Interviewer: The target is an anti-anti-sigma factor from Thiothrix eikelboomii: MSITENSIRISRQADHTVITLQGVLDQELSSNLVPLVSKVAPPIIFDLRQVSYVTAAGSRVILGYYQSFGVKPILRYANQNIIELLDLTGTLNYVSLAEDEPITTAN

The starting binder is an antibody Fv: VH: EVQLQESGAELMKPGASVKISCKATGYTNTFYFMEWIKQRPGHSLEWIGEILLSTSETYYNEKVKGKVTFTADASSNTAYMQLSSLTSEDSAVYYCARWDFEFDYWGQGTTLTVSS VL: DIELTQSPATLSVTPGDSVSLSCRASQSVHKILHWYQQKSHESPRLLIKYASTLASGIPSRFSGSGSGTDFTLSINSVETEDFGVYFCQQFYSMRTTFGGGTKLDIK

Folding the sequences together gives this model.
């Protein structure tokens, strides 16, 4: 059995910020994420390509961003399990789902 | 309880450099931005920039380009701001601050006086 | 930069008066605007976060309203401890800015 290491990376651009997450957005990763994103101006993008699962704690951080800033965070590459949890917790209504960055169309 | 403790007041000559510290206590997480704010006597607050404690990644107000350098020591939860080529325009109170969704934390301020 | 214009610059009142302080942004900041109080020789104190949410430990006589470009801080029945300078702050853009302040003086 292998365990994926949790990580947070931030890339601040002139007109948006990307938060790249890896592992499981659980209570521990969420507690590190809260102070990081509390003052990050929208638009904010959570890149979830390398996230296998989000717990209720993670869902609350994402919802909390919307509640504080009044602007929906953008989720990229959320897998089906993540989408289902966000729906169950009512958070899905307060995010925007996206697969690509607006300026990148090639690969 | 989180507290931000800044280094003491500084009296400096023009052309010198100074390094101001801000230590966070009551908090062990380093995944946050430390903000730096300038306030000249009788003036409003001016944002200087920020540093991410965990990575030392920095973001500066363009108006201070070349004047200010941020560094951090994540192991001691301490941020530093260095001001170079001091002039009388640099005389001010300098605050460090940290914000999250629920709370704001401000240092007590470091008074810098630049006089010949 | 997003410019914040506060008015009036100075407001002289008697304890018990109710007052409103204005902050106007040069472009929309949505609800991403804080209000601070600063007394002489002290650090700023957060009063209102995200335009209208009362900060923890702040008396209910303080309230905030507005979104977009026009914001108001209201103090219902000013007390002697309320005299000082009031600043608004936006961090909708990455480069946070502050208003010039409104000084609240005793008449």
């Amino acid at each position: 059995m292998s365990i994926t290491e949790n990580s947070i990376r931030i890339s601040r651009q002139a007109d948006h910020t990307v938060i790249t997450l890896q592992g499981v957005l659980d209570q521990e990763l969420s507690s590190n994420l809260v102070p990081l994103v509390s003052k990050v101006a929208p638009p904010i993008i959570f890149d979830l390509r390398q996230v296998s699962y989000v717990t209720a704690a993670g869902s609350r951080v994402i919802l909390g961003y919307y509640q504080s800033f009044g602007v929906k965070p953008i989720l990229r590459y959320a897998n089906q399990n993540i989408i289902e949890l966000l729906d169950l917790t009512g958070t899905l209504n307060y995010v925007s789902l996206a697969e690509d960055e607006p300026i990148t169309t090639a690969n | 309880e989180v507290q931000l403790q800044e280094s003491g007041a500084e009296l400096m000559k023009p052309g010198a450099s100074v390094k101001i510290s801000c230590k966070a206590t009551g908090y062990t997480n380093t995944f946050y931005f430390m903000e730096w704010i300038k306030q000249r006597p009788g003036h409003s607050l001016e944002w200087i920039g920020e540093i991410l404690l965990s990575t030392s990644e920095t973001y500066y107000n363009e108006k201070v380009k070349g004047k200010v350098t941020f560094t951090a020591d994540a192991s001691s939860n301490t941020a530093y701001m260095q001001l170079s080529s001091l002039t009388s325009e640099d005389s001010a109170v300098y605050y460090c601050a940290r914000w999250d969704f629920e709370f704001d934390y401000w240092g007590q301020g470091t008074t810098l006086t630049v006089s010949s | 930069d997003i410019e914040l214009t506060q008015s009036p610059a100075t407001l002289s009142v008697t304890p018990g008066d109710s007052v409103s302080l204005s902050c106007r942004a040069s472009q929309s900041v949505h609800k991403i605007l804080h209000w601070y109080q600063q007394k002489s020789h002290e650090s700023p104190r957060l009063l209102i976060k995200y335009a209208s949410t009362l900060a923890s430990g702040i008396p209910s006589r303080f309230s905030g309203s507005g979104s977009g470009t026009d914001f108001t801080l209201s103090i219902n029945s000013v007390e002697t401890e309320d005299f000082g300078v009031y600043f608004c702050q936006q961090f909708y853009s990455m480069r946070t800015t502050f208003g010039g302040g409104t000084k609240l003086d005793i008449k």

Where do they meet?

Designer: On a largely helical surface. Binder residues carry HC or LC for heavy or light chain, each numbered sequentially; unlabelled residues are the target's. HC Phe101 lies between the helices bearing Val34 and Tyr65, HC Phe33 and HC Leu52 cover Leu36, and HC Glu50 pairs with Arg12. The light chain gathers around Phe69. All structures and outcomes here are computed, with no measured affinities behind them.

Interviewer: HC Tyr27 grazes Pro35, and HC Tyr59 rests against Arg12. Give me a call on HC tyrosine 27 to leucine with HC tyrosine 59 to alanine: keep, cut, or indifferent?

Designer: Cut; predicted binding worsens sharply, and no reliable pose emerges. Losing the ring against Arg12 may contribute.

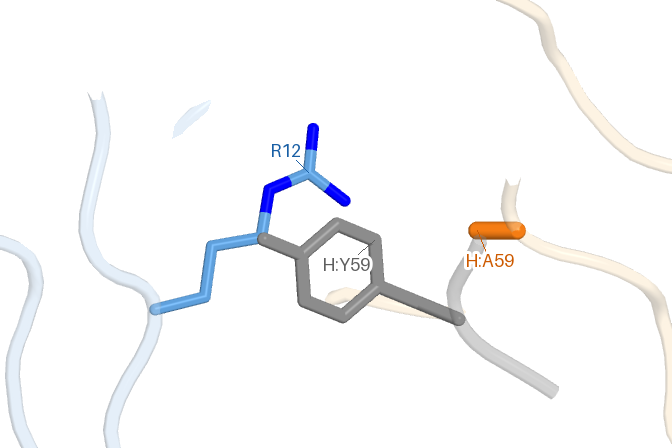
HC tyrosine 59 to alanine beside Arg12, with the old side chain gray, the new orange and the target blue. These views use one predicted model apiece and draw its polar contacts as dashes; the discussion ignores those that don't recur across predictions.

Interviewer: LC Tyr50 touches Ser68 and Phe69, and LC Met94 touches Arg12. True or false: LC tyrosine 50 to arginine with LC methionine 94 to asparagine would favor binding.

Designer: True, as predicted here, and this becomes the working design. LC Arg50 has no stable contact, but LC Asn94 hydrogen-bonds to Arg12, Thr17 and the Gln13 backbone. An amide plausibly suits that polar patch, though neither mutation is tested alone.

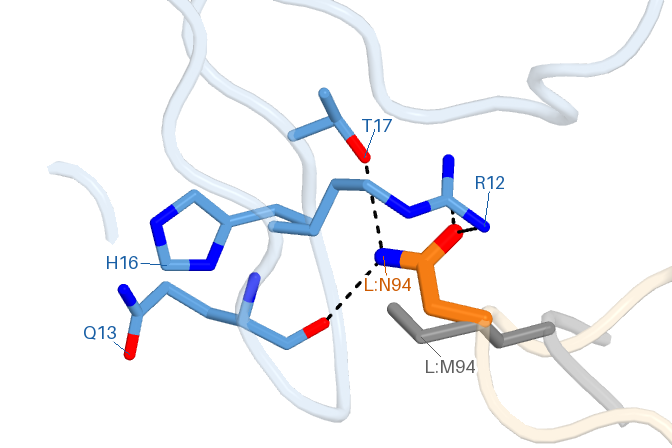
LC methionine 94 to asparagine, with Arg12, Gln13 and Thr17.

Interviewer: Take LC asparagine 94 to glycine, LC threonine 96 to valine, HC threonine 55 to aspartate and HC tryptophan 99 to tyrosine. The asparagine makes those bonds, LC Thr96 has no steady partner, HC Thr55 grazes Ile8 and HC Trp99 grazes Lys39. Is association disrupted?

Designer: Yes, severely in the model, leaving no trustworthy pose. Glycine cannot make the side-chain bonds, which is one possible cause.

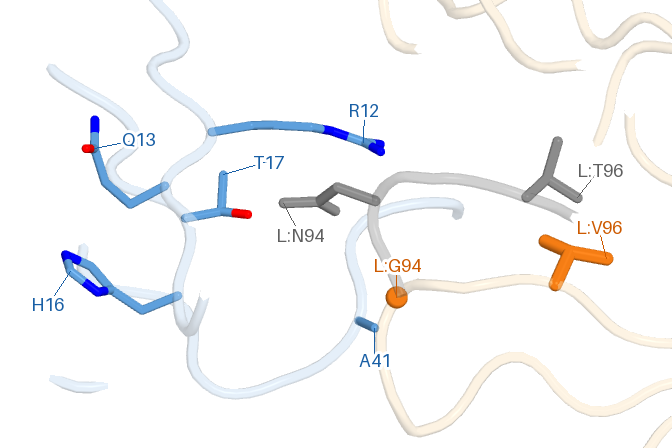
LC asparagine 94 to glycine and LC threonine 96 to valine, with Arg12, Thr17 and Ala41.

Interviewer: HC Phe101 now touches Ser38, Lys39, Val40 and Phe69, while LC His30 has no lasting contact. Does HC phenylalanine 101 to tryptophan with LC histidine 30 to asparagine outperform the working design?

Designer: No, it is predicted to underperform. HC Trp101 spans both helices, including Val34 and Tyr65, and LC Asn30 stays unengaged. The cost may lie in lost hydrogen bonds, from the HC 101 backbone to Ser38 and from HC Asn29 to Asn32.

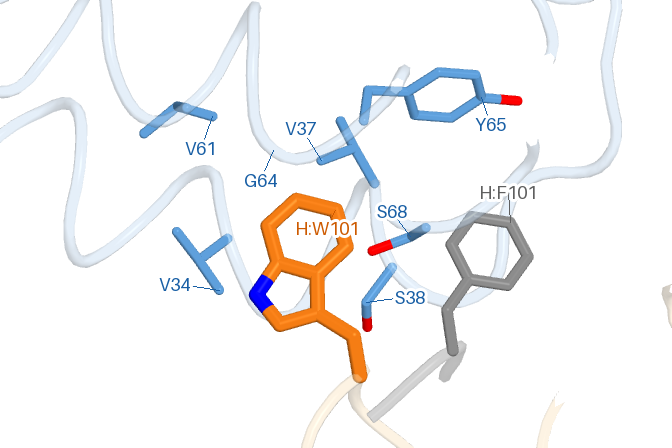
HC phenylalanine 101 to tryptophan near Val34, Ser38 and Tyr65, the old binder laid onto the new pose.

Interviewer: HC Trp99 still skims Lys39, and LC Asn94 bonds to Arg12. Keep or cut HC tryptophan 99 to tyrosine with LC asparagine 94 to glutamate?

Designer: Cut; computed binding is far worse. Glutamate near arginine sounds attractive, but there is no dependable pose to show a pairing or explain the loss.

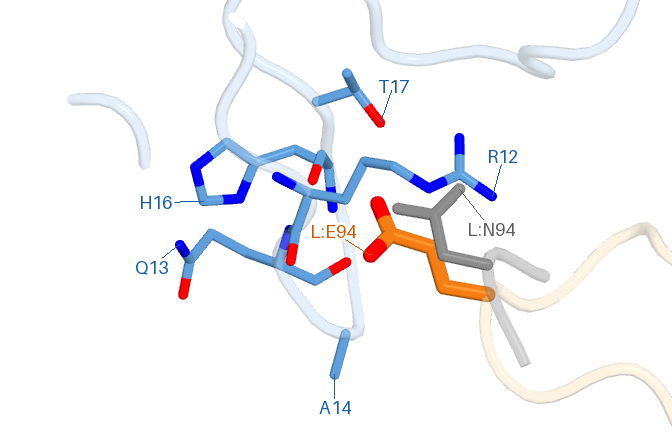
LC asparagine 94 to glutamate near Arg12 and Thr17, the mutant laid onto the earlier pose.

Interviewer: HC Tyr59 leans on Arg12, and LC Phe91 on Lys39. True or false: HC tyrosine 59 to isoleucine with LC phenylalanine 91 to valine would favor binding.

Designer: False; it is expected to disfavor binding. HC Ile59 still meets Arg12, but LC Val91 loses contact, probably because it is too short.

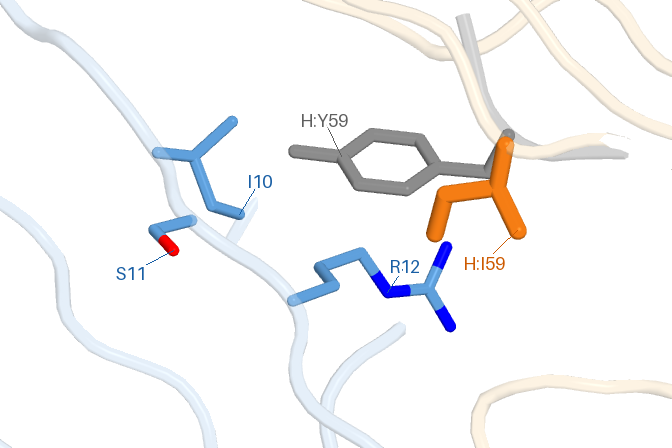
HC tyrosine 59 to isoleucine, with Ile10, Ser11 and Arg12.

Interviewer: HC Phe31 covers Ile8, Asn32 and Leu36, HC Tyr32 and HC Leu52 brush Leu36, and HC Tyr59 meets Arg12. Does changing HC phenylalanine 31 to glycine, HC tyrosine 32 to asparagine, HC leucine 52 to valine and HC tyrosine 59 to leucine disrupt association?

Designer: Yes, modelled association suffers greatly, and the placement becomes uncertain. These smaller side chains likely uncover the hydrophobic patch around Leu36.

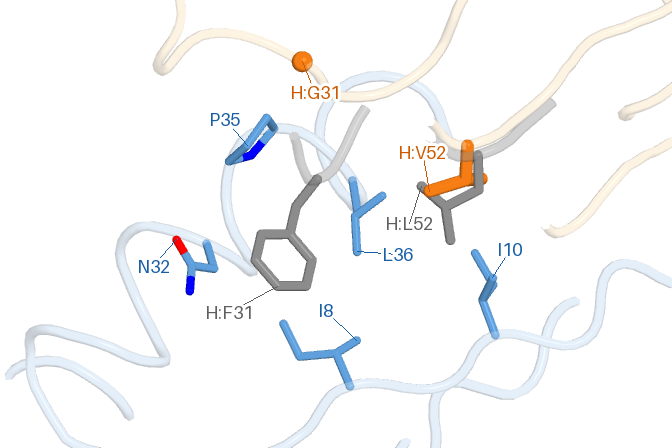
HC phenylalanine 31 to glycine and HC leucine 52 to valine near Ile8, Ile10 and Leu36, laid onto the earlier pose.

Interviewer: HC Glu35 forms a salt bridge with Lys39, and HC Tyr59 contacts Arg12. Does HC glutamate 35 to tyrosine with HC tyrosine 59 to phenylalanine outperform the working design?

Designer: No, it underperforms badly in the prediction, with no convincing pose. I suspect the replacement of the lysine's charged partner by a bulky neutral ring.

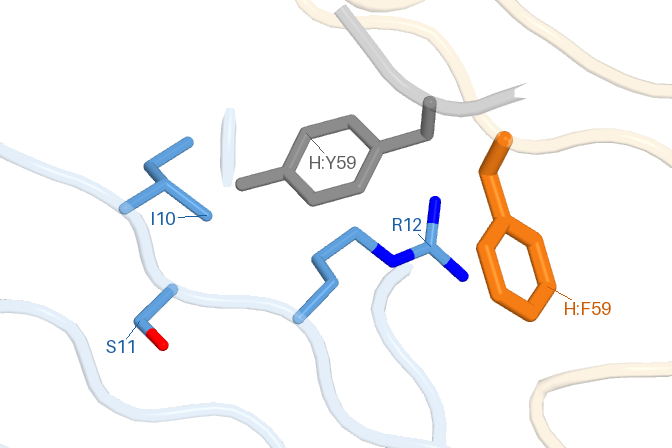
HC tyrosine 59 to phenylalanine, with Ile10, Ser11 and Arg12.

Interviewer: HC Phe31 lies on the Leu36 patch and HC Phe101 by Ser38 and Phe69; LC His30 and LC Arg50 lack steady partners. Your call on HC phenylalanine 31 to tryptophan, HC phenylalanine 101 to tryptophan, LC histidine 30 to asparagine and LC arginine 50 to tyrosine?

Designer: Keep all four; predicted binding improves. HC Trp31 holds the patch and adds a backbone hydrogen bond with Leu36. HC Trp101 bridges the helices, LC Tyr50 regains Ser68, and LC Asn30 grazes Val71. The HC 101 and LC 30 pair loses on its own, so the difference comes from HC Trp31, LC Tyr50 or both, perhaps through broader aromatic packing.

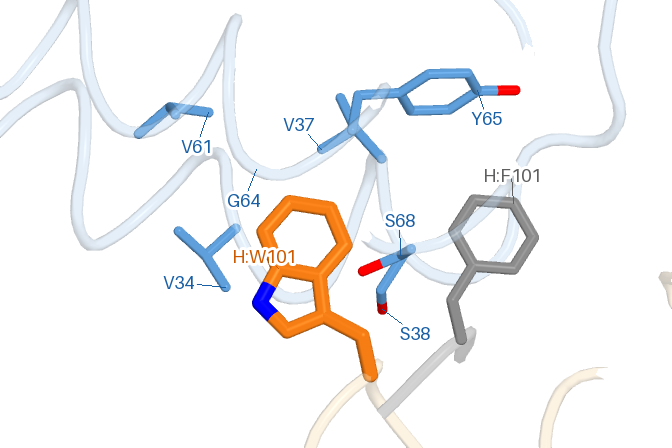
HC phenylalanine 101 to tryptophan near Val34, Tyr65 and Ser68, the old binder laid onto the new pose.

Interviewer: Alongside those tryptophan contacts, HC Trp99 now presses on Lys39 and LC Asn94 on Arg12. True or false: HC tryptophan 31 to phenylalanine, HC tryptophan 99 to tyrosine, HC tryptophan 101 to phenylalanine and LC asparagine 94 to isoleucine would favor binding.

Designer: False; the prediction strongly disfavors it. HC Phe31 loses its packing against Leu36 but keeps the backbone bond, and the others retain their partners. The contacts hardly explain so large a drop.

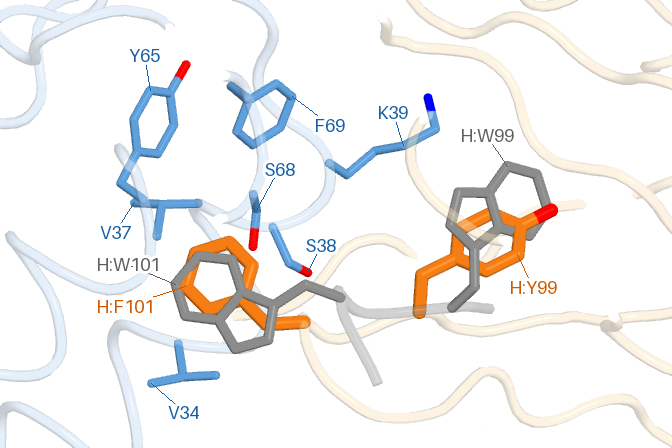
HC tryptophan 101 to phenylalanine and HC tryptophan 99 to tyrosine, with Ser38, Lys39 and Tyr65.

Interviewer: HC Glu35 and HC Trp99 hold Lys39, HC Tyr27 skims Pro35, and HC Glu57 skims Ile10. Do HC tyrosine 27 to aspartate, HC glutamate 35 to glutamine, HC glutamate 57 to threonine and HC tryptophan 99 to phenylalanine disrupt association?

Designer: Yes, computed association is much weaker. HC Phe99 keeps Lys39 and bonds to Ser38 through its backbone, but the other three disengage. Neutral glutamine cannot form the salt bridge, again suggesting that the charge matters.

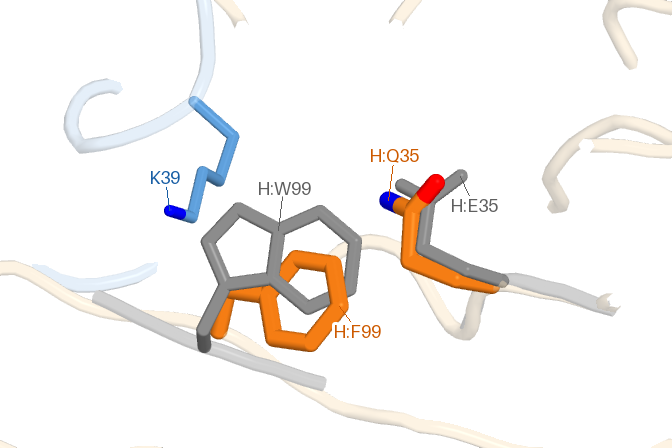
HC tryptophan 99 to phenylalanine and HC glutamate 35 to glutamine, with Lys39.

Interviewer: HC Phe33 touches Ile10, Arg12, Leu36 and Lys39. HC Tyr32 meets Pro35, HC Tyr59 meets Arg12, and HC Asp100 brushes Pro35 and Ser38. Does a mutant with HC tyrosine 32 to aspartate, HC phenylalanine 33 to lysine, HC tyrosine 59 to glycine and HC aspartate 100 to alanine outperform the working design?

Designer: No, it is predicted to fall far behind, without a settled pose. It strips away aromatic surface, and the new lysine may repel Arg12 and Lys39.

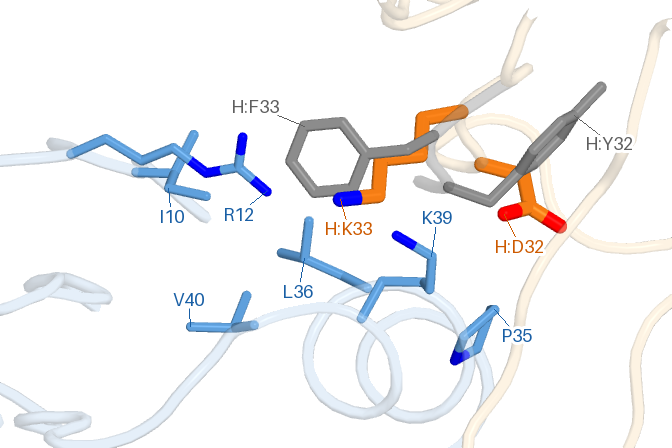
HC phenylalanine 33 to lysine and HC tyrosine 32 to aspartate near Arg12, Pro35 and Lys39, laid onto the earlier pose.

Interviewer: LC Ile32 and LC Phe91 both contact Phe69. LC isoleucine 32 to valine with LC phenylalanine 91 to leucine: keep, cut, or indifferent?

Designer: Keep both; modelled binding improves. LC Val32 stays on Phe69, LC Leu91 meets Lys39, LC Tyr92 gains Phe69, and HC Asp100 settles against Pro35. Modest trimming may let neighbouring residues sit closer.

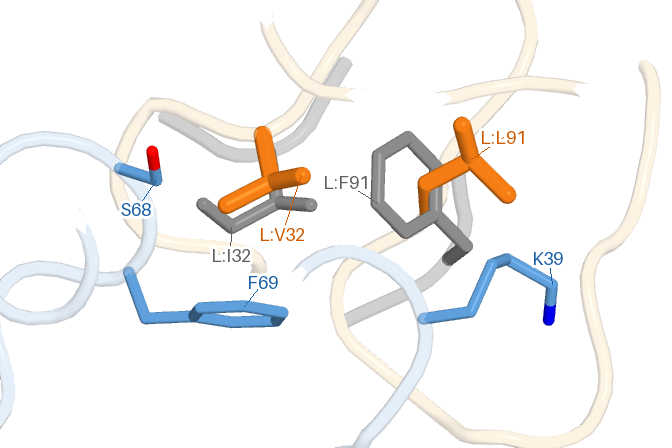
LC phenylalanine 91 to leucine and LC isoleucine 32 to valine near Lys39 and Phe69, the old binder laid onto the new pose.

Interviewer: HC Trp31 covers Ile8 and Leu36, HC Trp101 spans the helices and hydrogen-bonds to Ser68, LC Leu91 touches Lys39, and HC Thr55 is unengaged. True or false: HC tryptophan 31 to glycine, HC threonine 55 to asparagine, HC tryptophan 101 to phenylalanine and LC leucine 91 to phenylalanine would favor binding.

Designer: False; expected binding drops steeply. Both phenylalanines reach Phe69, but the Ser68 bond disappears, HC Gly31 only skims the surface, and HC Asn55 finds no partner. Losing the large indole rings is the likely cost.

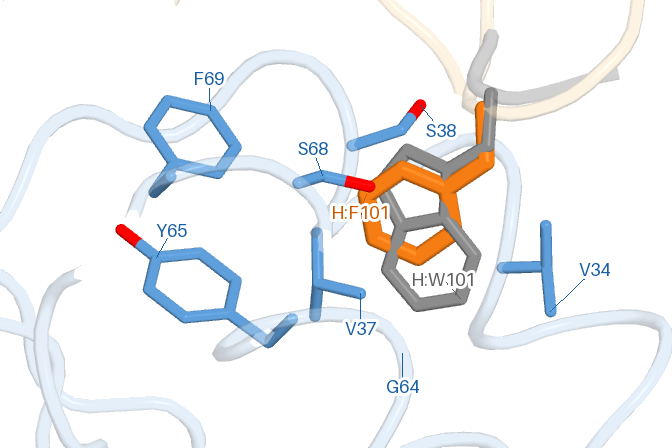
HC tryptophan 101 to phenylalanine, with Val37, Tyr65, Ser68 and Phe69.

Interviewer: HC Tyr59 rests on Arg12, and LC Tyr50 on Ser68. Does HC tyrosine 59 to phenylalanine with LC tyrosine 50 to isoleucine disrupt association?

Designer: Yes, predicted association weakens. Both replacements keep their partners, so the contacts do not say why.

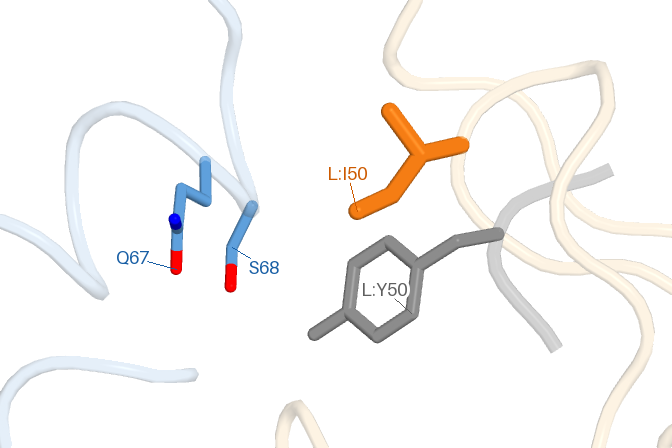
LC tyrosine 50 to isoleucine, with Gln67 and Ser68.

Interviewer: HC Leu52 sits against Leu36, and LC Tyr50 against Ser68. Does HC leucine 52 to glycine with LC tyrosine 50 to lysine outperform the working design?

Designer: No, it underperforms by a wide computed margin. HC Gly52 loses contact, LC Lys50 scarcely reaches Ser68, and HC Asn29 and HC Trp31 lose their hydrogen bonds. Weaker packing at both patches probably outweighs the contacts gained elsewhere.

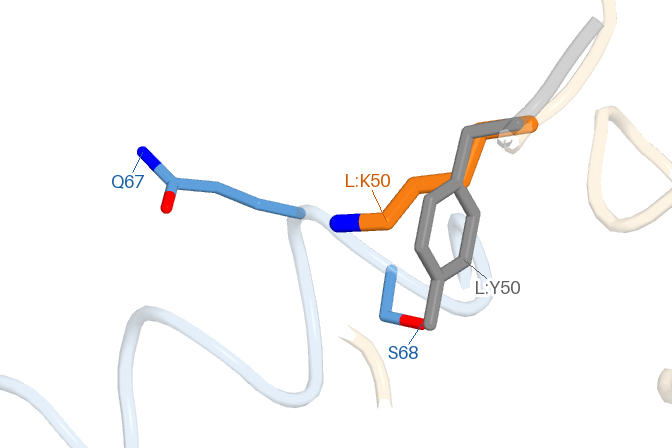
LC tyrosine 50 to lysine, with Gln67 and Ser68.

Interviewer: Which design is best overall?

Designer: The one carrying HC Trp31, HC Trp101, LC Asn30, LC Val32, LC Leu91 and LC Asn94. It has a confidently modelled interface and is predicted to bind far better than the start: VH: EVQLQESGAELMKPGASVKISCKATGYTNTWYFMEWIKQRPGHSLEWIGEILLSTSETYYNEKVKGKVTFTADASSNTAYMQLSSLTSEDSAVYYCARWDWEFDYWGQGTTLTVSS VL: DIELTQSPATLSVTPGDSVSLSCRASQSVNKVLHWYQQKSHESPRLLIKYASTLASGIPSRFSGSGSGTDFTLSINSVETEDFGVYFCQQLYSNRTTFGGGTKLDIK

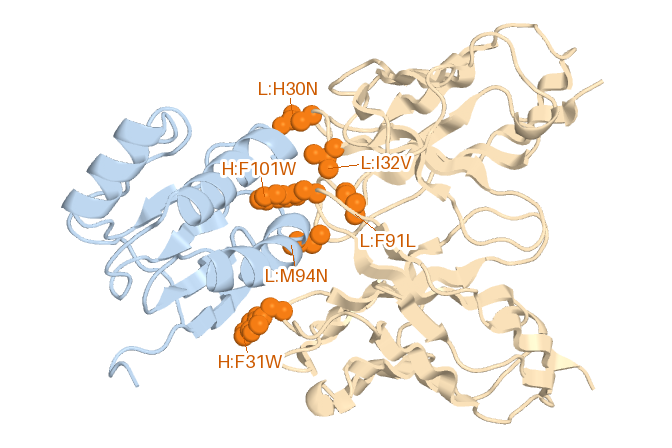
The final complex, with the target pale blue, the binder pale orange and side chains that differ from the start as orange spheres.

Interviewer: What does this target want from a binder?

Designer: Every mutant combines changes, so single-position preferences are inferences. The predictions favor tryptophan at HC 31 over Ile8 and Leu36, supported by HC Phe33 and HC Leu52. They favor tryptophan between the helices at HC 101 when HC Trp31 and LC Tyr50 accompany it.

Around Arg12 and Lys39, they favor acids at HC 35 and HC 50, with HC Tyr59 and HC Trp99 lying against the long basic side chains and a small amide at LC 94. Medium hydrophobic residues suit LC 32 and LC 91, with LC Tyr92 covering Pro42 and Phe69.

They disfavor combinations that neutralize HC 35, put a positive charge at HC 33, replace HC Tyr59 or HC Trp99, shorten LC 91 to valine, or reduce HC 31 or HC 52 to glycine.